Engineer: The target is an Mth938 domain-containing protein from Cyclophyllidea, possibly a single domain of it: MHASSHFYYPNLFYLLNHTVWSKESKRVTRLVCRQMTSPKILKMSWGSISLEKIGEDGKAVKGEEVVYRDAKVWPGGSCGWDWNKGGTSHWGGITREDVEDLKEKGAEVVVLTRGQWAFLHVPPEVVKELEALNFKVIVERTAPAMETYNKLVTEGHRVAGLFHTTC

The starting binder is a nanobody: QVQLQESGGGLVQPGGSLRLSCAASGSSISVFNVGWYRQAPGKQRELVAAISTGGNTDYADSVKGRFTISRDNAKNTVYLQMNSLKPEDTAVYYCTAYDEETDSDYWGQGTQVTVSS

Co-folded model of the target and the binder:
Amino acid sequence: MHASSHFYYPNLFYLLNHTVWSKESKRVTRLVCRQMTSPKILKMSWGSISLEKIGEDGKAVKGEEVVYRDAKVWPGGSCGWDWNKGGTSHWGGITREDVEDLKEKGAEVVVLTRGQWAFLHVPPEVVKELEALNFKVIVERTAPAMETYNKLVTEGHRVAGLFHTTC
Amino acid sequence: QVQLQESGGGLVQPGGSLRLSCAASGSSISVFNVGWYRQAPGKQRELVAAISTGGNTDYADSVKGRFTISRDNAKNTVYLQMNSLKPEDTAVYYCTAYDEETDSDYWGQGTQVTVSS
């Protein structure tokens, strides 16, 4: 029992669940650690990127897509990338806040894009912080980064990224 | 390797116009994406206009409709036409060029634009 003397597991199933919960917790942890699918990038143009829609089961929904101006992507999902939220600018570049929520999404590779014309700065300190957490970090212009990202996803890697679709 | 030299800055009244030039030497400007940044005192540099090798352009919201970036590859020069200038446009303006093949950027030394009153 935990330190609280007022909490009882209500029956033998809870005591078995403490031991079975430790084993079931490891089994549930293994099941919860099943790979979520990173969405493939389907199309990109100036100011627009479309990706596979990821369903509640963590897998691509056939024939469905989501579209953003700029995107955050990770194994199991995506969202619009809001530069106001992270304090992002072309000169200041990608911020620690921009990548913070990607750190716990189960990725092994992080793709950071410099924009289509490479005017988005990717600060070395952001790259070093991710590398210190054992991510592989890829920094490229957005067009080749799309190709790199999709190749890694097709090869079965767990990939997160930030895609800036304008300059 | 390319060297960039800005010119055309100066003092202008609100509502006035200036044209900045970014002249390249040592290499053809035609192979670069070119941008204009500005930096006001106490602020970070901000990208205000950019032009691709193919001549496509993009602008910051704060200058859209007032500034026009253009390139003249025959003169090896990129321009920033600045109209309807406001005091908040006061800054040092920097030209930058990016080479996609070498993943290198180059910077001019900047030109001061002051919009008084």
């Amino acid at each position: 029992m935990h330190a609280s003397s007022h909490f009882y597991y209500p029956n033998l199933f809870y005591l078995l669940n403490h031991t079975v919960w430790s084993k079931e917790s490891k089994r549930v942890t293994r099941l919860v650690c099943r790979q979520m699918t990173s969405p493939k990038i389907l199309k990109m143009s100036w100011g627009s990127i479309s990706l596979e829609k990821i369903g509640e089961d963590g897998k691509a929904v056939k024939g469905e897509e989501v579209v953003y101006r700029d995107a955050k992507v990770w194994p199991g999902g995506s969202c619009g990338w809001d530069w106001n939220k992270g304090g992002t600018s072309h000169w200041g570049g990608i911020t620690r806040e921009d990548v913070e929520d990607l750190k716990e999404k189960g990725a092994e590779v992080v793709v950071l894009t410099r924009g289509q014309w490479a005017f988005l700065h990717v600060p070395p300190e952001v790259v070093k912080e991710l590398e210190a957490l054992n991510f592989k970090v890829i920094v490229e212009r957005t067009a080749p980064a799309m190709e790199t990202y999709n190749k890694l996803v097709t090869e079965g890697h767990r990939v997160a990224g930030l895609f800036h679709t304008t300059c | 390797q390319v060297q960039l030299q800005e010119s055309g800055g100066g003092l202008v009244q609100p509502g006035g116009s200036l044209r900045l030039s970014c002249a390249a030497s040592g290499s053809s400007i035609s192979v670069f994406n070119v941008g204009w940044y500005r930096q006001a005192p106490g602020k970070q540099r901000e990208l205000v206009a950019a032009i691709s090798t193919g001549g496509n352009t993009d602008y910051a919201d704060s200058v859209k409709g007032r500034f026009t970036i253009s390139r003249d590859n025959a003169k090896n020069t990129v321009y920033l036409q600045m109209n309807s200038l406001k005091p908040e446009d006061t800054a040092v303006y920097y030209c930058t060029a990016y080479d996609e093949e070498t993943d290198s950027d180059y910077w001019g030394q900047g030109t001061q634009v002051t919009v008084s009153s």

How does it sit?

Analyst: The structures are models, so every effect on binding is a prediction rather than a measurement. Numbering is sequential along each chain, with no antibody scheme.

The nanobody covers target loops rich in aromatics. Its Asn33, Ala50, Ser52, Asn56 and Asp58 surround the target's Trp117, while its Asn33, Tyr37, Leu47, Ala50 and Thr96 meet the target's Phe119. Framework residues Tyr37, Arg45 and Trp107 lie against the target's Trp91. In CDR3, Glu100 and Asp103 form salt bridges with the target's Arg141 and Arg114, respectively.

Engineer: We begin with valine in place of Asn56, a CDR2 residue resting on the target's Trp117. What happens?

Analyst: It scores below the starting design, which remains the parent sequence. Valine still meets Trp117, so the contacts don't explain the loss. This spot may prefer a polar side chain.

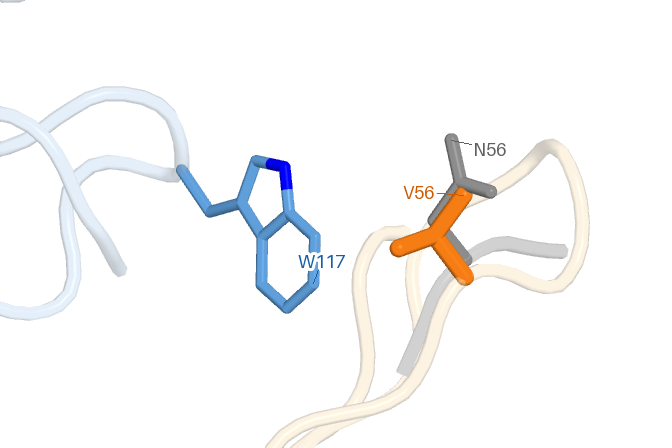
Valine in place of Asn56 beside Trp117, with the old side chain gray, the new one orange and target residues blue. In every panel, a dashed line is a polar contact in that particular model; the text follows the consensus of the predictions, so the two can differ.

Engineer: What about aspartate in place of Asn56, with phenylalanine in place of Asp105, a CDR3 residue with no consistent target contact?

Analyst: That is a predicted gain, and both mutations enter the parent sequence. Asp56 stays against the target's Trp117, and Phe105 reaches its Ala118 and Phe119, though the binder's Tyr37 loses a hydrogen bond to the Phe119 backbone. The added nonpolar contact is a plausible cause, but the mutations aren't separated.

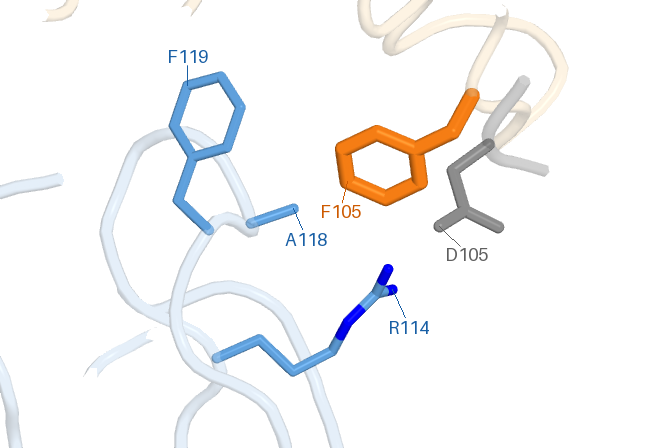
Phenylalanine in place of Asp105, near the target's Arg114, Ala118 and Phe119.

Engineer: Now asparagine in place of Asp58, which touches the target's Trp46 and Cys167, and aspartate in place of Phe105, which touches its Ala118 and Phe119?

Analyst: The pair is inferior by the score and is dropped. Asn58 keeps its neighbors and adds the target's Trp117, Asp105 forms a salt bridge with the target's Arg114, and the binder's Tyr37 regains its hydrogen bond. These apparently don't make up for the lost ring, though Asn58 could also contribute.

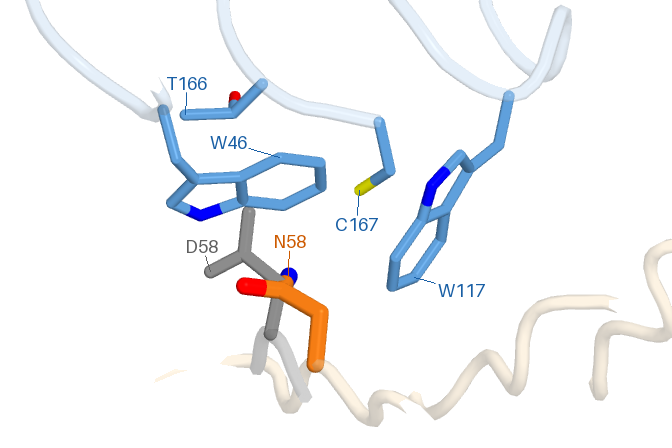
Asparagine in place of Asp58, with the target's Trp46, Trp117, Thr166 and Cys167.

Engineer: Next is valine in place of Phe105, with tryptophan in place of Ala50, which sits in CDR2 against the target's Trp117 and Phe119.

Analyst: A large predicted loss. Trp50 meets the target's Trp46, Trp117 and Cys167, while Val105 only grazes its Arg114 and Ala118. The nanobody shifts, and its Tyr37, Asp56 and Asp58 each lose a partner. Tryptophan is probably too big for the space, although valine may share the blame.

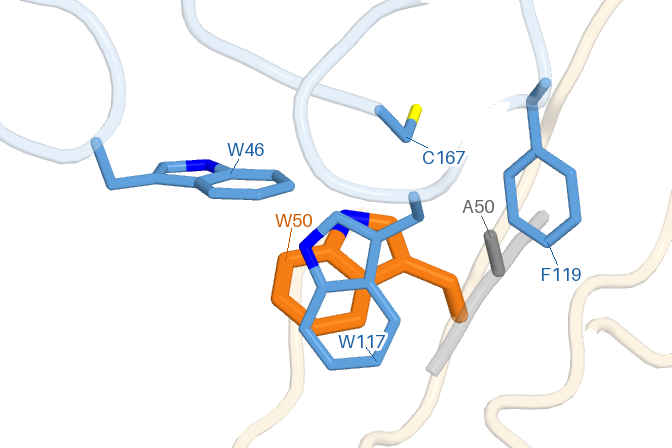
Tryptophan in place of Ala50, among the target's Trp46, Trp117, Phe119 and Cys167.

Engineer: And methionine in place of Asp58, with serine in place of Phe105?

Analyst: That makes a poorer predicted binder. Met58 keeps the target's Cys167 but loses its Trp46, and Ser105 finds no lasting partner. Thinner packing at either site could account for it.

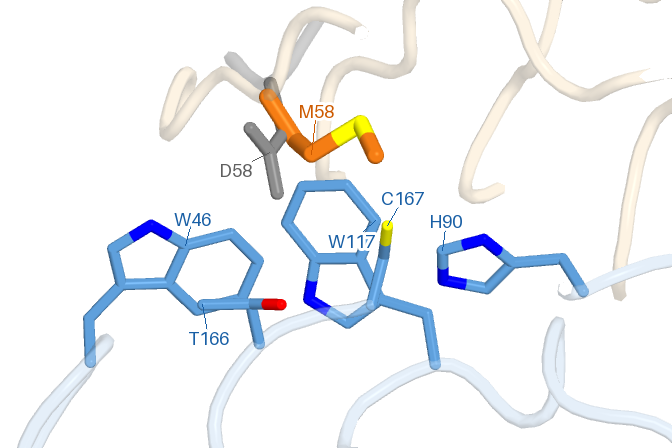
Methionine in place of Asp58, with the target's Trp46, His90, Trp117, Thr166 and Cys167.

Engineer: How does serine in place of Asp103 fare? The aspartate pairs with the target's Arg114.

Analyst: It is predicted to be harmless, with no real gain, so the parent sequence stands. Serine just brushes Arg114, and the binder's Tyr98 and Phe105 lose touch with the target's Arg141 and Ala118, respectively. The salt bridge seems dispensable, perhaps because water competes for those charges.

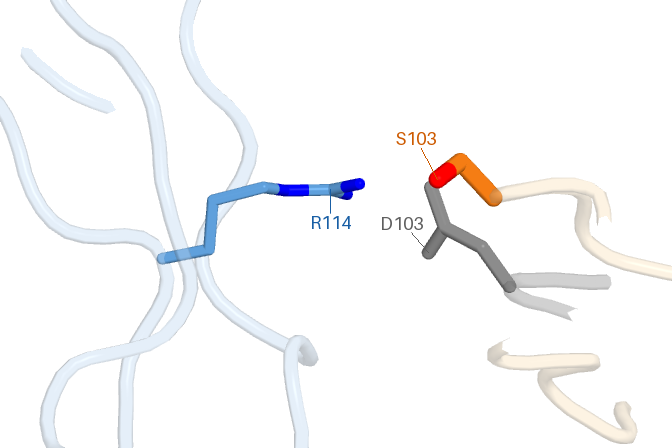
Serine in place of Asp103, beside the target's Arg114.

Engineer: What of arginine in place of Phe105, the ring against the target's Ala118 and Phe119?

Analyst: It scores about level, and phenylalanine stays. Arginine lies along the target's Phe119 and hydrogen-bonds to the backbone of its Trp117 and Ala118. Reaching this patch may matter more than being aromatic.

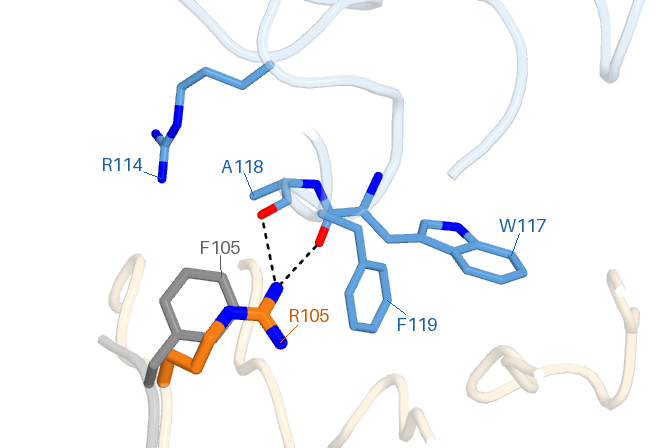
Arginine in place of Phe105, with the target's Arg114, Trp117, Ala118 and Phe119.

Engineer: Take valine in place of Gly35 and glutamine in place of Ser52. The glycine, in CDR1, skims the target's Phe119, and the serine touches its Trp117.

Analyst: This scores far below the parent sequence. No reliable binding arrangement emerges, so there are no contacts to read. Both mutations add bulk near the target's rings, and either might crowd them.

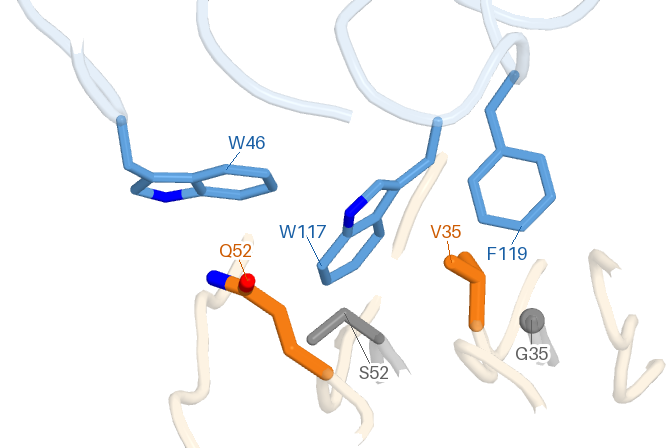
Glutamine in place of Ser52 and valine in place of Gly35, with the target's Trp46, Trp117 and Phe119.

Engineer: Then tyrosine in place of Ala50, with threonine in place of Ile51, which has only marginal contact with the target's Trp117?

Analyst: The pair is predicted to be very harmful, and the complex can't be modeled with confidence. As with tryptophan, a big ring at 50 may not fit. Losing the isoleucine could also unsettle CDR2.

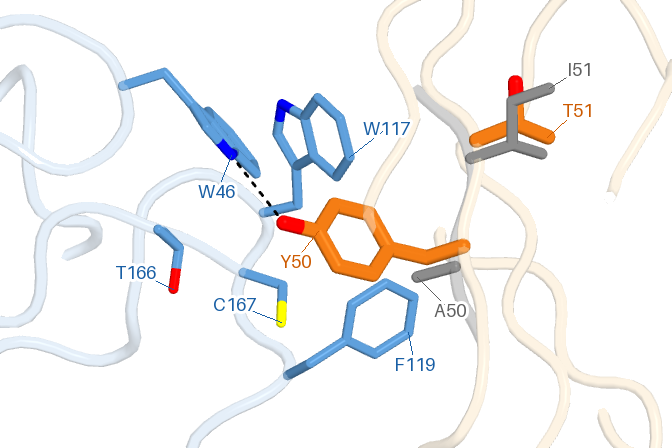
Tyrosine in place of Ala50 and threonine in place of Ile51, near the target's Trp46, Trp117, Phe119 and Cys167.

Engineer: What does tryptophan in place of Gly35 do alone, at the edge of the target's Phe119?

Analyst: It is far inferior by the score. Tryptophan contacts the target's Trp117 and Phe119, but the nanobody moves. Its Tyr37 and Ala50 leave Phe119, and its Gln44 leaves the target's Trp91. Glycine likely leaves room for Phe119, which would also fit the result with valine.

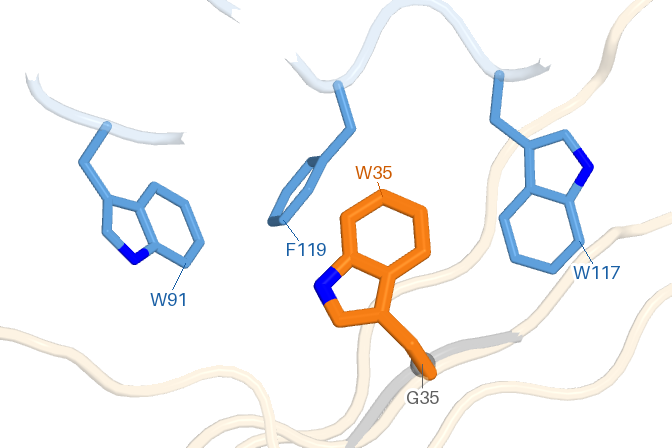
Tryptophan in place of Gly35, with the old binder overlaid on the new pose near the target's Trp91, Trp117 and Phe119.

Engineer: Now tyrosine in place of Asn33, which at this stage touches the target's Trp117 from CDR1, and serine in place of Asp58, next to its Trp46 and Cys167.

Analyst: This is a better predicted binder and becomes the parent sequence. Tyr33 spans the target's Trp117 and Phe119, while Ser58 makes only faint contact with its Trp46, Trp117 and Cys167. Aromatic packing may help, as may removing a charge beside nonpolar residues. This round can't distinguish them.

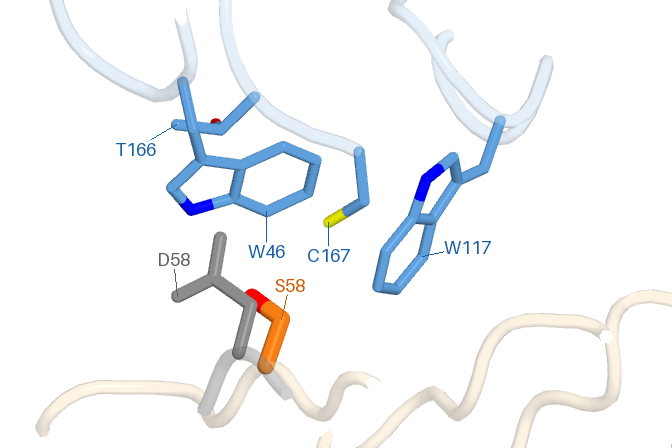
Serine in place of Asp58, with the target's Trp46, Trp117, Thr166 and Cys167.

Engineer: How about arginine in place of Ser52, against the target's Trp117?

Analyst: A predicted loss. The nanobody docks differently, with Arg52 on the target's Phe119 instead. Together with the glutamine result, this suggests that a long side chain doesn't fit here in the original arrangement.

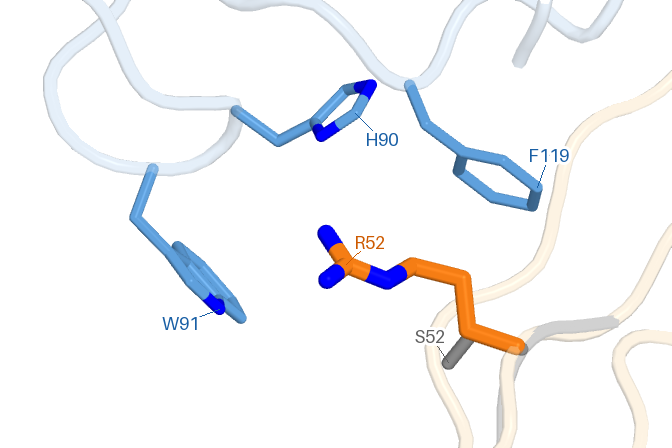
Arginine in place of Ser52, with the old binder overlaid on the new pose near the target's His90, Trp91 and Phe119.

Engineer: And tryptophan in place of Ser58, which hardly reaches the target's Trp46, Trp117 and Cys167?

Analyst: It is superior by the score and is carried forward. Tryptophan settles against all of those and the target's His90. As a lone mutation it earns the credit, probably because its broad ring covers surface that the smaller residues covered only partly.

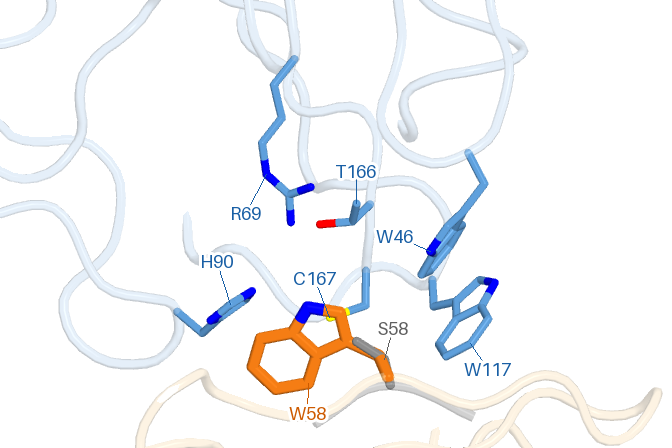
Tryptophan in place of Ser58, among the target's Trp46, His90, Trp117 and Cys167.

Engineer: Consider glutamine in place of Asp56, on the target's Trp117, and aspartate in place of Tyr98, which lies in CDR3 against its Ala118 and Arg141.

Analyst: The result is a much poorer predicted binder. Gln56 has no stable contact, and Asp98 scarcely reaches the target's Trp117. The nanobody shifts, pulling its Trp58 off Trp117 and its Gln44 off the target's Ser89 and Trp91. Either mutation may remove a support that holds it in position.

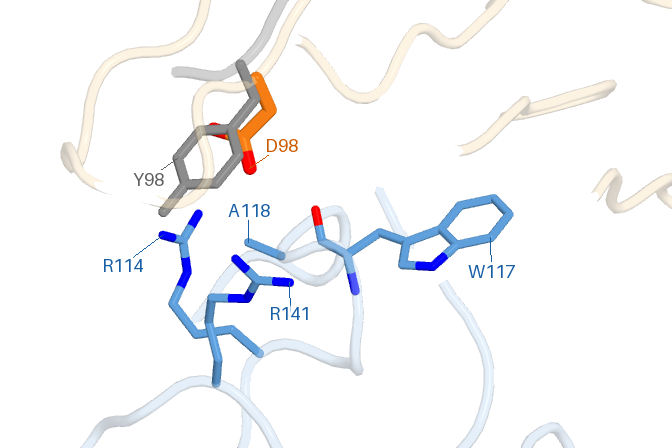
Aspartate in place of Tyr98, with the target's Arg114, Trp117, Ala118 and Arg141.

Engineer: What about arginine in place of Tyr33, which spans the target's Trp117 and Phe119, with tyrosine in place of Thr96, a CDR3 residue now just grazing Phe119?

Analyst: They score far below the parent sequence. Arg33 keeps Trp117 but brings a positive charge close to the target's Arg141. Tyr96 meets Phe119, while the binder's Phe105 loses it. Repulsion and crowding are both plausible.

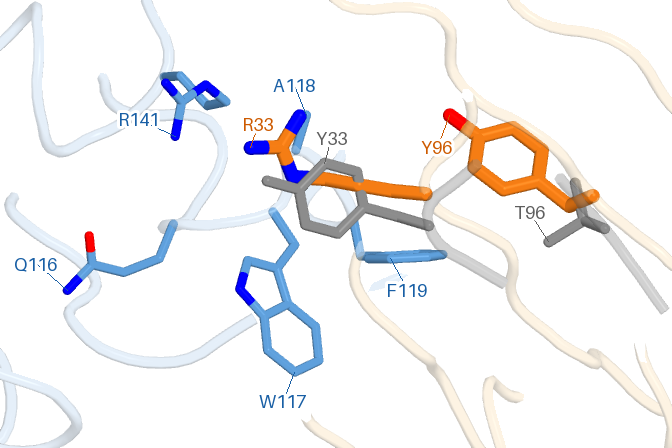
Arginine in place of Tyr33 and tyrosine in place of Thr96, near the target's Trp117, Phe119 and Arg141.

Engineer: Next, asparagine in place of Tyr98 and serine in place of Asp103. The old residues meet the target's Ala118 and Arg141, and its Arg114, respectively.

Analyst: That is predicted to be harmful. Asn98 touches the target's Ala118 and Phe119 and hydrogen-bonds to the Ala118 backbone, while Ser103 is barely within reach of Arg114. The binder's Tyr37 and Thr102 gain hydrogen bonds, but its Gln44 loses the target's Ser89 and Trp91. Serine was harmless in an earlier parent sequence, so losing the tyrosine ring is the likelier cause.

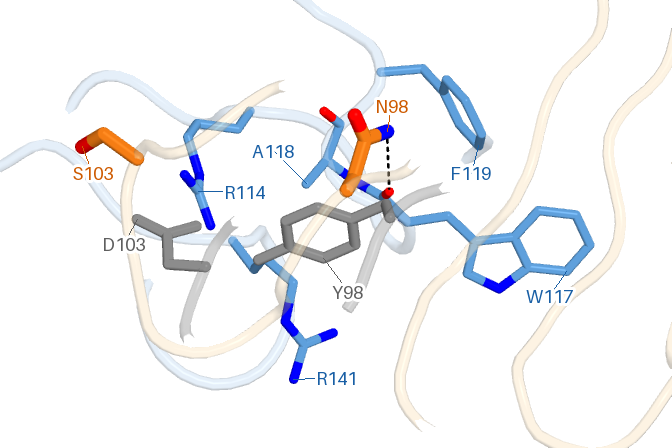
Asparagine in place of Tyr98 and serine in place of Asp103, near the target's Arg114, Ala118, Phe119 and Arg141.

Engineer: And phenylalanine in place of Tyr33, on the target's Trp117 and Phe119, with tyrosine in place of Asp103, the partner of its Arg114?

Analyst: The predicted loss is large. Phe33 keeps both rings and adds the target's Arg141, which the binder's Tyr98 loses, and Tyr103 makes no persistent contact. Given the serine result, the broken salt bridge seems insufficient to explain it. Bulk at 103 or the missing hydroxyl at 33 may matter, but the contacts don't settle it.

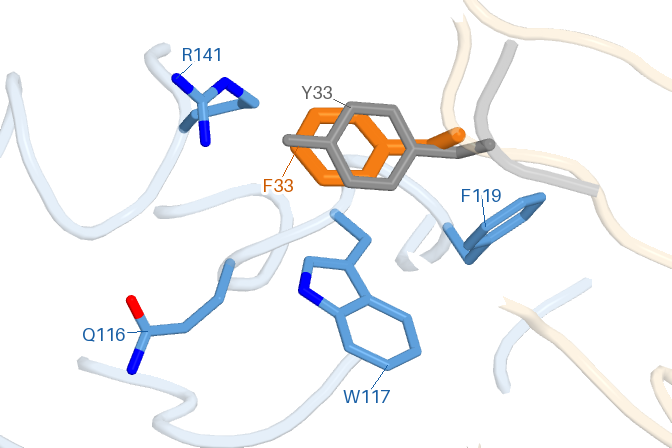
Phenylalanine in place of Tyr33, with the target's Gln116, Trp117, Phe119 and Arg141.

Engineer: Which design comes out best?

Analyst: The one carrying Tyr33, Asp56, Trp58 and Phe105. It scores far above the start, with a confidently predicted interface: QVQLQESGGGLVQPGGSLRLSCAASGSSISVFYVGWYRQAPGKQRELVAAISTGGDTWYADSVKGRFTISRDNAKNTVYLQMNSLKPEDTAVYYCTAYDEETDSFYWGQGTQVTVSS

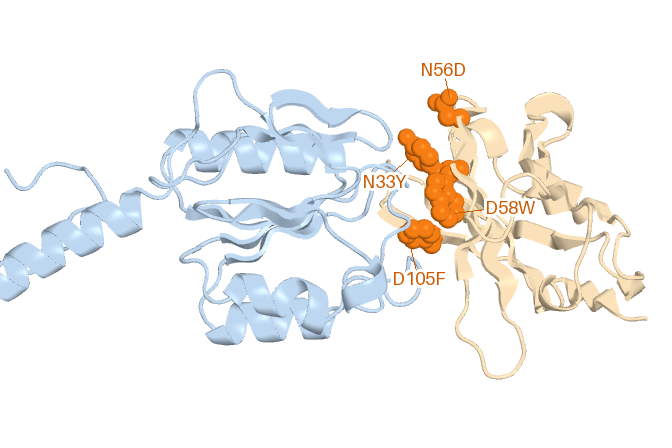
The final complex, with the target pale blue, the binder pale orange and side chains that differ from the start as orange spheres.

Engineer: So what does this target want from a binder?

Analyst: The predictions favor enclosing its Trp117 and Phe119 while the framework holds its Trp91. On the binder, they favor tryptophan at 58, the one gain traced to a single mutation, and phenylalanine or arginine at 105 to reach the target's Ala118 and Phe119. Tyrosines at 33 and 98 and aspartate at 56 are also favored, on evidence from paired mutations. Glu100 keeps its salt bridge but is never varied, while position 103 tolerates serine.

They also favor keeping the binder's Gly35, Ala50 and Ser52 small, since enlarging these accompanies a displaced or unreliable complex. More tentatively, they disfavor bulk at 96 or 103, valine at 56, and positive charge at 33 near the target's Arg141.